Researcher: The target is a Clp R domain-containing protein from Actinomycetes: MGKVNVYLPNDLERAVRAAGLSISAICQAALQRELSALERLRSEGQAPYTPRLRAILDGAKADQARQGRDVTALDLAGAIARHGENLGARTLTALGIELPEPQPESAAAATDGHSRLAPDAVDVLTAAYKVAAEMRHQHLGTEHVVIALAAEDSPLHDVFSVLGISDRLVQQQVERLLDNPWTTDHAAPEDNTARLDRLDQEVQRIAAEIANLRATDA

The starting nanobody, numbered sequentially along its chain, is: QVQLQESGGGLVQAGGSLRLSCAKSGREFRNAYFGWFRQAPGKEREFVAAINEKTEFENYADSVKGRFTILRDKGMNTAYLQMNSLEPEDTAVYYCAAVNLGKGRGSAKFFWGQGTQVTVSS

The two are predicted to dock like this:
Amino acid sequence: MGKVNVYLPNDLERAVRAAGLSISAICQAALQRELSALERLRSEGQAPYTPRLRAILDGAKADQARQGRDVTALDLAGAIARHGENLGARTLTALGIELPEPQPESAAAATDGHSRLAPDAVDVLTAAYKVAAEMRHQHLGTEHVVIALAAEDSPLHDVFSVLGISDRLVQQQVERLLDNPWTTDHAAPEDNTARLDRLDQEVQRIAAEIANLRATDA
Amino acid sequence: QVQLQESGGGLVQAGGSLRLSCAKSGREFRNAYFGWFRQAPGKEREFVAAINEKTEFENYADSVKGRFTILRDKGMNTAYLQMNSLEPEDTAVYYCAAVNLGKGRGSAKFFWGQGTQVTVSS
Repeated sequence: MGKVNVYLPNDLERAVRAAGLSISAICQAALQRELSALERLRSEGQAPYTPRLRAILDGAKADQARQGRDVTALDLAGAIARHGENLGARTLTALGIELPEPQPESAAAATDGHSRLAPDAVDVLTAAYKVAAEMRHQHLGTEHVVIALAAEDSPLHDVFSVLGISDRLVQQQVERLLDNPWTTDHAAPEDNTARLDRLDQEVQRIAAEIANLRATDA
Repeated sequence: QVQLQESGGGLVQAGGSLRLSCAKSGREFRNAYFGWFRQAPGKEREFVAAINEKTEFENYADSVKGRFTILRDKGMNTAYLQMNSLEPEDTAVYYCAAVNLGKGRGSAKFFWGQGTQVTVSS
């Protein structure tokens, strides 16, 4: 059994101690949940996507199925940009980012007429999930994807770096748009109602898991 | 293909100003960005400023924000870098670049000028 040290803000530490919660049990459950989510994303393409990102992914899969190939990272970026009514696309526009045209040989061939995510698209979504977690966001949205696209190990890194735009600058722009919704067009950036519903569901799931752990910890 | 020629460099005292020019010749319909880069002695080339030629959005390195401005003359195929409040640390060879995104991943192409020397004395 390994030991890990964590920093907790003083207010959180006091509240956890006052409630009599097991920090070790909560951390183990949380870590296992995150590892399972990453594994599901890598193997099955399942993650807690916002409804907007899920719709964009489904549309991209349908479009690439008609062309007989899987969805690449560039196809995903293009689908986000073409949809336009999402925070990722607004971030790209605000930063003046242009996307290169897709190149057919850069995509894996689709199998059995059912389009999948290509390995580089899975890698970008995995990185985007980690970005969302670092930002303490519970769902994976288009904004996290475009931040991940700007990272040094991204297949589209050069699209951003030629303008001197790092993934940190992309994240700052995302945060500016979230703090000032007046900079968005006629549509809301992401569907905040659906975000709040998913967050509420996740809080309820976490609360139930904690209750189960306390019941079995005895 | 795009050919670029910088001009306007020289010697200036700290606190002074210079305006660099970049004349573009040739045709490249897929140029997405125009930028300025610099290379100080013993250092690698670094980003200074860029503009998206289609949308006109601008980005600047933190070290030059508020002091440098990209200017364009749409009718003359000339772009400028207005450099104000110059500091000795701005001493470098300045290059203009046109960037073509091409197709696919890792396809960005830079077309560089020959460079112009800027020297800021204290």

Modeller: All structures and binding effects here are inferred by computation, not measured.

Researcher: What does F110W do in the binder's CDR3?

Modeller: It is predicted to be neutral, so the starting design remains the baseline. Both rings rest against target Val162, and the larger one finds no new partner. Elsewhere, binder Lys54 gains a salt bridge to target Glu98, while binder Phe57, Leu101 and Lys103 lose contacts with target Ala94, Glu98 and Glu101, respectively.

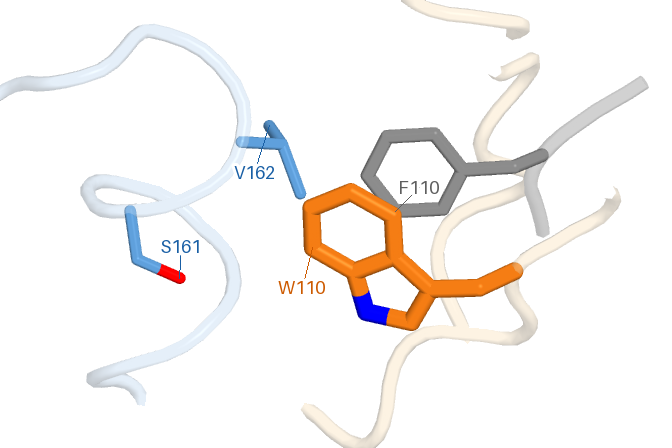
F110W beside target Ser161 and Val162, with the old side chain gray, the new one orange and target residues blue. Throughout, dashed lines are the polar contacts of just the one model drawn; the text counts only contacts that most of the models share.

Researcher: What about F57N in CDR2 with L101R in CDR3?

Modeller: That design is far less likely to bind, by the model. In the baseline, Phe57 covers target Ala94, Leu95 and Gly96, and Leu101 lies against target Glu98. Making both polar may remove useful packing, but the mutant cannot be placed reliably, so its contacts offer no explanation.

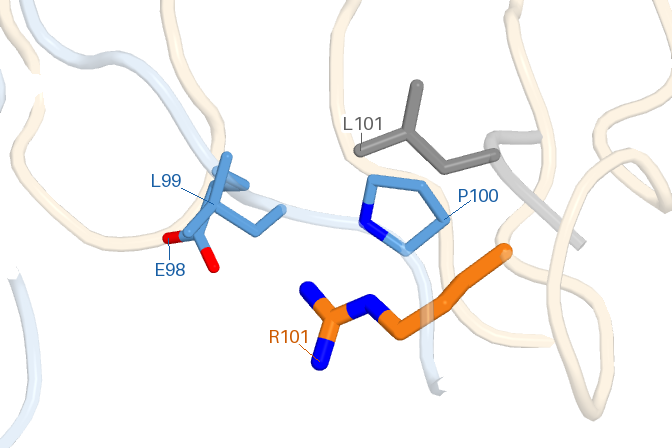
L101R laid onto the baseline pose, near target Glu98, Leu99 and Pro100.

Researcher: And K103R with G104N, both in CDR3?

Modeller: The pair ranks lower. Binder Lys103 originally contacts target Glu101, and Gly104 forms a backbone-to-backbone hydrogen bond with it. The replacements only graze target Glu101 and Gln103, and binder Arg105 leaves target Pro155, although the Lys54 salt bridge appears. Glycine may allow a backbone shape that asparagine adopts less easily.

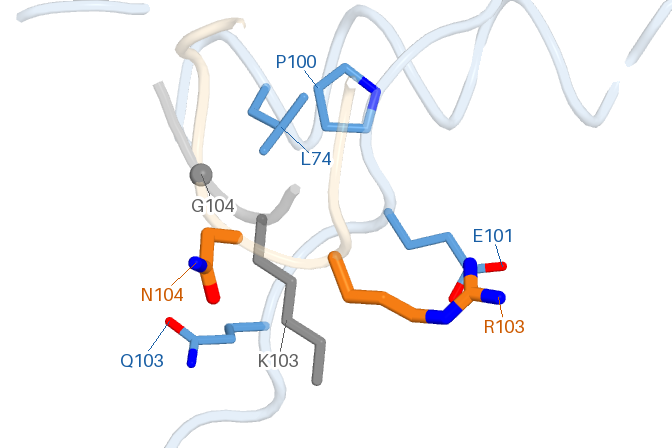
K103R and G104N near target Leu74, Pro100, Glu101 and Gln103.

Researcher: How do Y33F in CDR1 and N52S in CDR2 fare?

Modeller: They are computed to be unfavorable. Phenylalanine keeps the ring contacts with target Val162 and Leu163 but lacks the hydroxyl that bonds to the backbone of target Glu98. The shorter serine loses Asn52's hydrogen bond to the backbone of target Gly96. Either loss could matter, and binder Lys103 also slips off target Glu101.

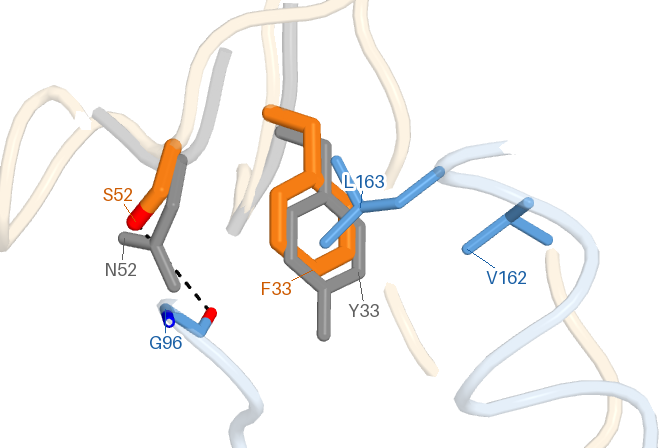
Y33F and N52S near target Gly96, Val162 and Leu163, with the old binder laid onto the new pose.

Researcher: What happens with K103R and G106L in CDR3?

Modeller: This design is predicted to be beneficial and becomes the baseline. Arg103 forms a salt bridge with target Glu101. Where Gly106 hardly reaches the target, leucine nestles against its Leu74, Pro155 and Leu156, while binder Arg105 gives up Pro155. Charge pairing and hydrophobic burial are both plausible contributors, and their shares cannot be separated.

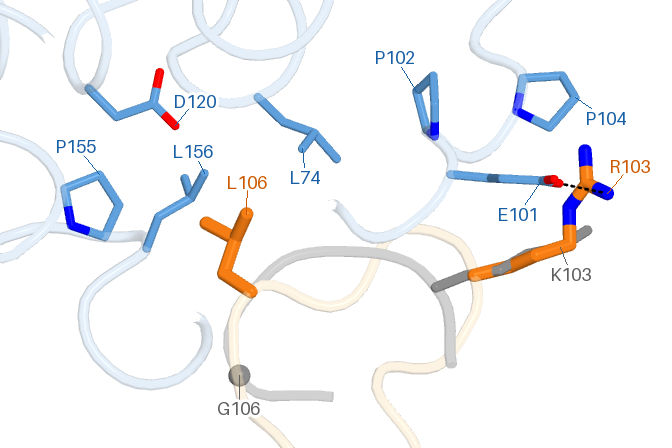
K103R and G106L with target residues including Leu74, Glu101, Pro155 and Leu156.

Researcher: From there, what do G104W and L106R do?

Modeller: They are predicted to be deleterious. Trp104 loses the backbone hydrogen bond to target Glu101, and Arg106 only brushes target Leu156, a charged side chain probably being ill suited to that hydrophobic patch. New contacts from binder Lys54 to target Glu98 and binder Ala108 to target Asp158 do not compensate.

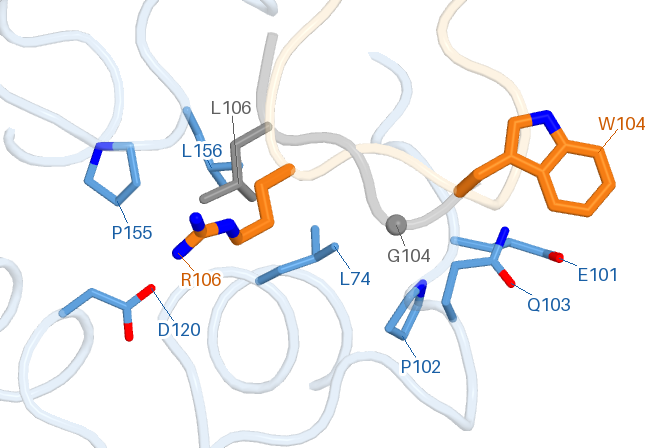
G104W and L106R with target residues including Leu74, Glu101, Gln103 and Leu156.

Researcher: How about E28P in CDR1 with F57V in CDR2?

Modeller: The design ranks higher, and both mutations are kept. Position 28 has no lasting target contact before or after. Val57 retains only target Gly96 among the phenylalanine's partners. Binder Asn59 switches its hydrogen bond from the backbone of target Leu163 to that of Leu95, while binder Asn52 and Leu101 gain contacts with target Glu98 and Leu99, respectively. Binder Ala50 and Val99 lose theirs with target Leu163 and Val162. The smaller valine may let CDR2 settle differently, or proline may stiffen CDR1.

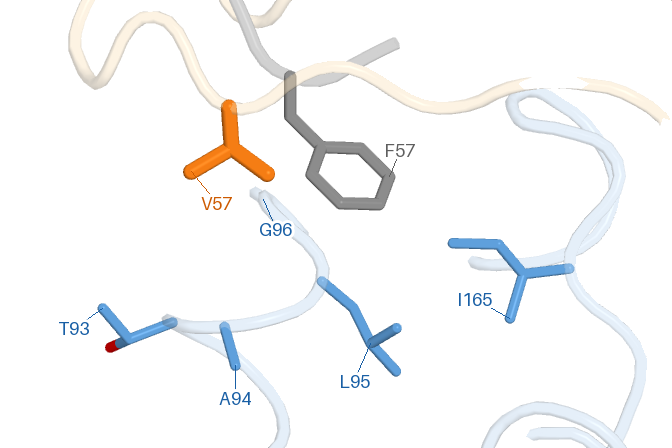
F57V beside target Thr93, Ala94, Leu95, Gly96 and Ile165.

Researcher: What does S107T do in CDR3?

Modeller: It ranks about the same, so serine stays. Neither side chain engages the target consistently here, which may leave the extra methyl group with little to do.

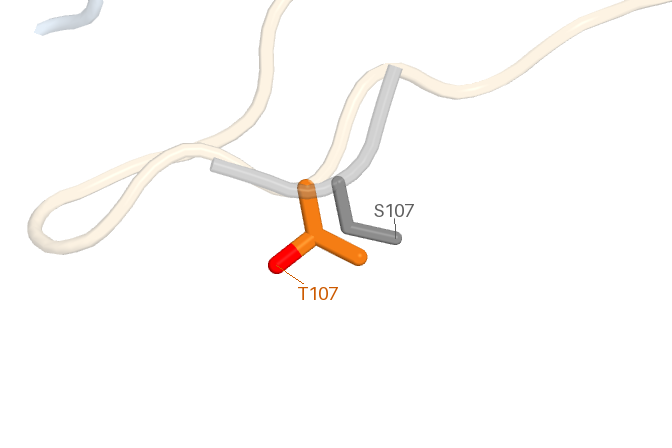
S107T, with no target residue close enough to draw.

Researcher: And L101G combined with G104N?

Modeller: That is computed to be strongly unfavorable. In the baseline, Leu101 lies along target Glu98, Leu99 and Pro100, and Gly104 bonds to the backbone of target Glu101. The mutant has no trustworthy placement, so it is only an inference that removing the leucine side chain and restricting position 104 disrupts CDR3's fit to this loop.

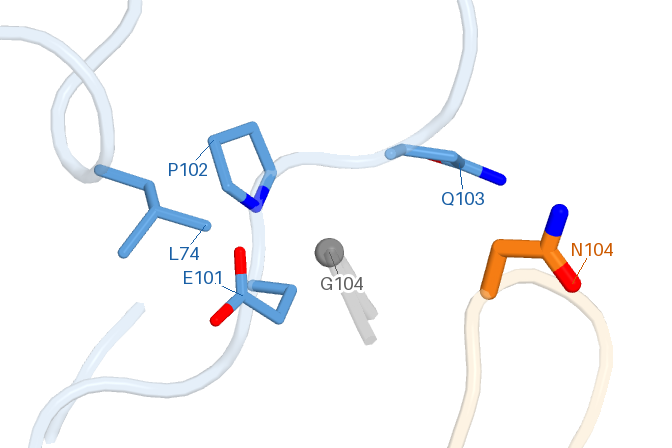
G104N laid onto the baseline pose, near target Leu74, Glu101, Pro102 and Gln103.

Researcher: What is the effect of E56D in CDR2?

Modeller: It is predicted to be neutral and is not adopted. The side chain shortens but keeps its charge, and neither version makes a persistent contact with the target.

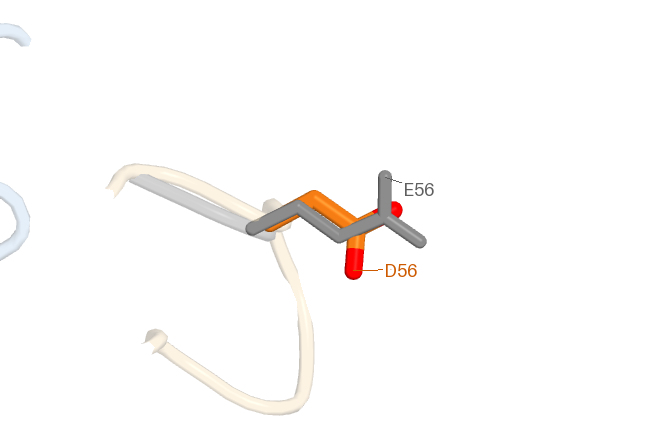
E56D, with no target residue near enough to show.

Researcher: What about K54N in CDR2 with V99I in CDR3?

Modeller: The design is about as likely to bind, by the model, and the baseline stands. Lys54 has a salt bridge to target Glu98 in this baseline, and asparagine gives it up, suggesting that the bridge is dispensable. Valine and isoleucine at 99 both merely skim target Val162.

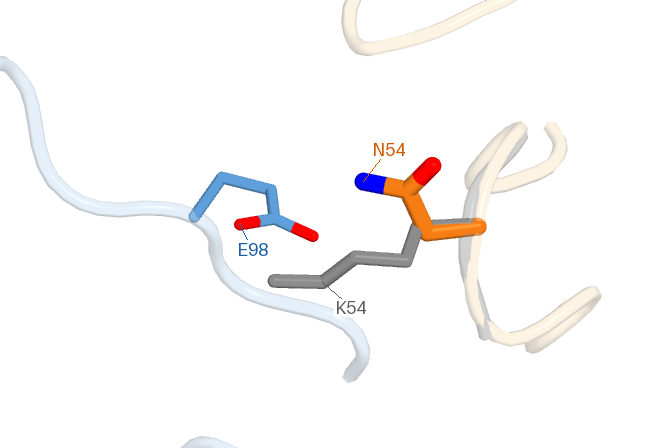
K54N beside target Glu98.

Researcher: How does A108P in CDR3 fare?

Modeller: It is computed to be favorable and joins the baseline. Alanine scarcely reaches target Val162, whereas proline sits against both Asp158 and Val162 on the target helix. Binder Asn59, Val99 and Arg103 also gain packing with target Leu163, Val162 and Glu101, respectively. This lone mutation earns the credit, perhaps because its ring both fills space and steadies the loop.

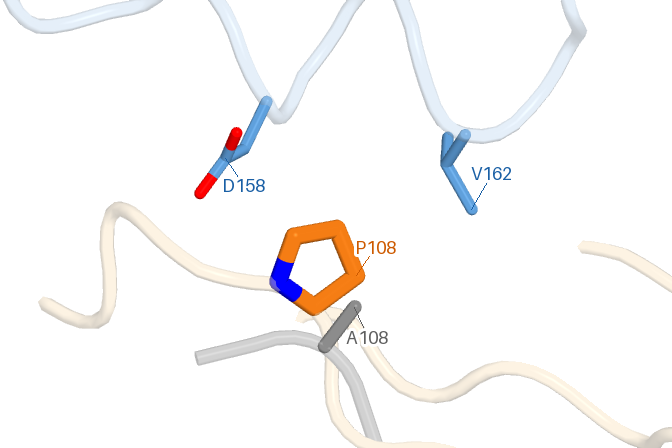
A108P beside target Asp158 and Val162.

Researcher: What do A32S in CDR1 and V99I do together?

Modeller: They rank level with the baseline and are not kept. Ser32 loses alanine's contact with target Glu98, while Ile99 meets target Val162 as valine does. Binder Val57 and Asn59 pick up target Leu95 and Ile165, respectively, without a net benefit.

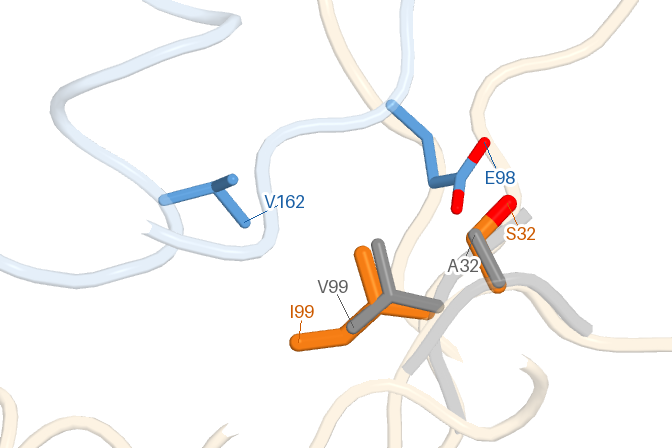
A32S and V99I with target Glu98 and Val162.

Researcher: And Y33F with L106A?

Modeller: This design is less likely to bind, by the model. Phe33 keeps the ring contacts but again loses the hydrogen bond to the backbone of target Glu98. Ala106 appears too short to reach target Leu74, Pro155 and Leu156. The Lys54 salt bridge also goes, while binder Arg105 pairs with target Asp120 and binder Asn59 meets target Ile165. Either mutation could be responsible.

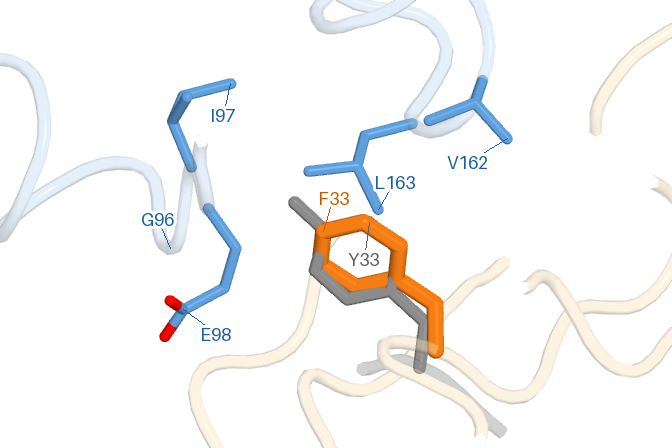
Y33F among target Gly96, Ile97, Glu98, Val162 and Leu163.

Researcher: What happens with F110L?

Modeller: It is predicted to be deleterious. Leucine still contacts target Val162 and adds Asp158, but the binder shifts. Its Tyr33, Phe37 and Ala50 gain contacts along that helix, while Asn52 loses its hydrogen bond and packing with target Glu98, and Val57 leaves target Gly96. Since tryptophan is tolerated in the starting design, a large aromatic ring here may help set the binder's orientation.

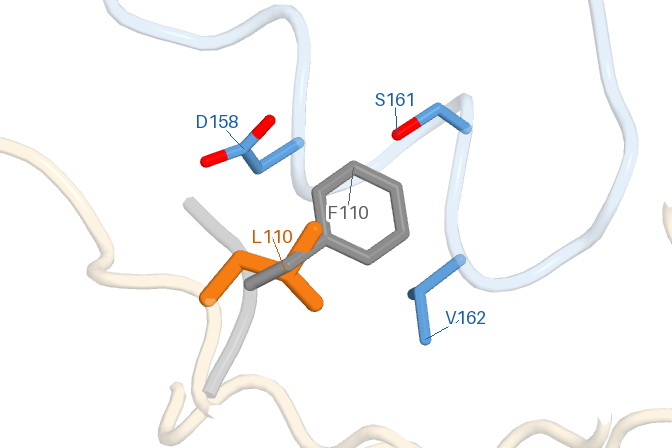
F110L near target Asp158, Ser161 and Val162, with the old binder laid onto the new pose.

Researcher: What about V99I with S107T?

Modeller: The pair is computed to be neutral, leaving the baseline unchanged. Ser107 now hydrogen-bonds to target Asp158, and threonine's hydroxyl does the same. Ile99 preserves the contact with target Val162, and binder Asn59 adds one with target Ile165. Both mutations conserve the chemistry already in use.

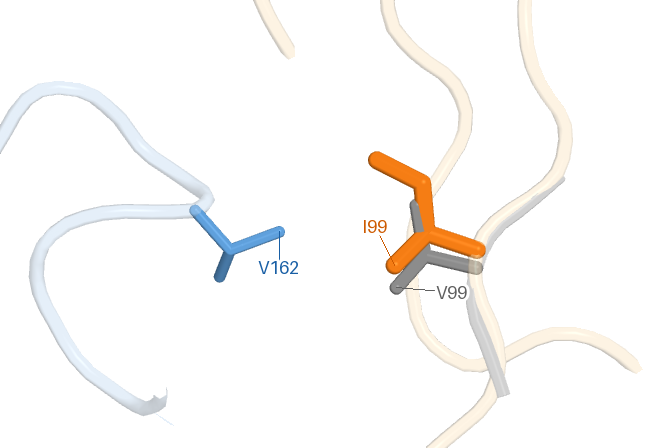
V99I beside target Val162.

Researcher: And A32S with E56D?

Modeller: The ranking is essentially unchanged, and neither is kept. This time Ser32 contacts target Glu98 as alanine does, while position 56 still has no steady partner. The salt bridge from binder Lys54 to target Glu98 disappears, again at no evident cost.

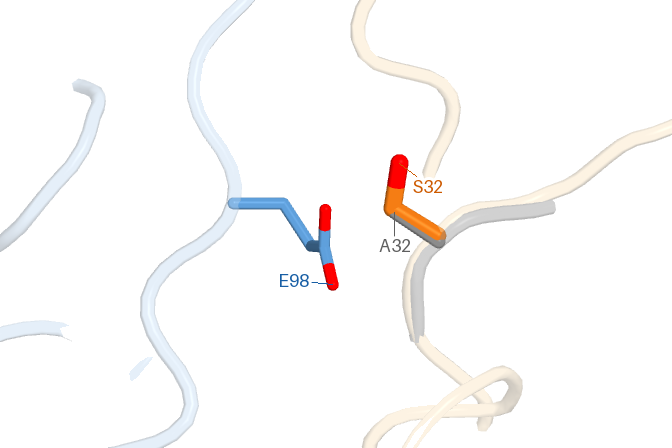
A32S beside target Glu98.

Researcher: Which design is best overall?

Modeller: The one carrying E28P, F57V, K103R, G106L and A108P. It ranks far higher than the start, and its interface is predicted with confidence. Its sequence is: QVQLQESGGGLVQAGGSLRLSCAKSGRPFRNAYFGWFRQAPGKEREFVAAINEKTEVENYADSVKGRFTILRDKGMNTAYLQMNSLEPEDTAVYYCAAVNLGRGRLSPKFFWGQGTQVTVSS

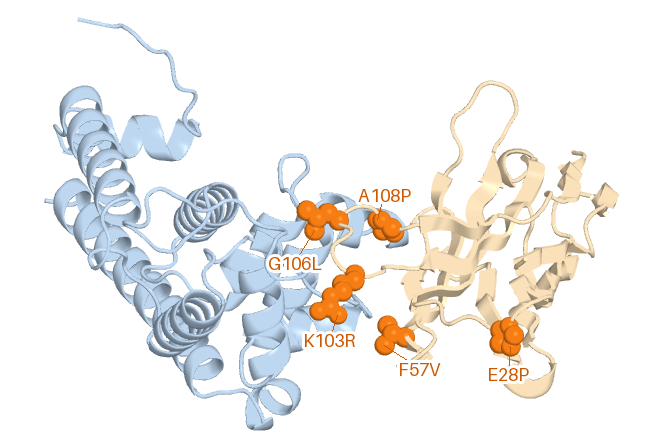
The whole final complex, with the target pale blue, the binder pale orange and side chains that differ from the start as orange spheres.

Researcher: What does this target want from a binder?

Modeller: Along the target stretch from Leu95 to Glu101, the predictions favor hydrogen bonds to the backbone, supplied by binder Tyr33, Asn52, Asn59 and Gly104. Binder Leu101 and a compact Val57 add packing there. Arg103 lies against target Glu101 and Pro104, although its earlier salt bridge is absent from the final model.

On the target's hydrophobic surfaces, they favor a leucine at binder position 106 against Leu74, Pro155 and Leu156, with a proline at 108 and an aromatic ring at 110 against Val162. The binder's framework Phe47 covers target Leu163 and Gly164, though no design varies it. The modest substitutions at binder positions 32, 54, 56, 99 and 107 make little difference.

The predictions disfavor leucine at 110. They also disfavor designs that replace Gly104, strip the hydroxyl from Tyr33, shorten Asn52, or exchange Leu101 or Leu106 for something tiny or charged. Those warnings come from paired mutations, so each is less certain on its own.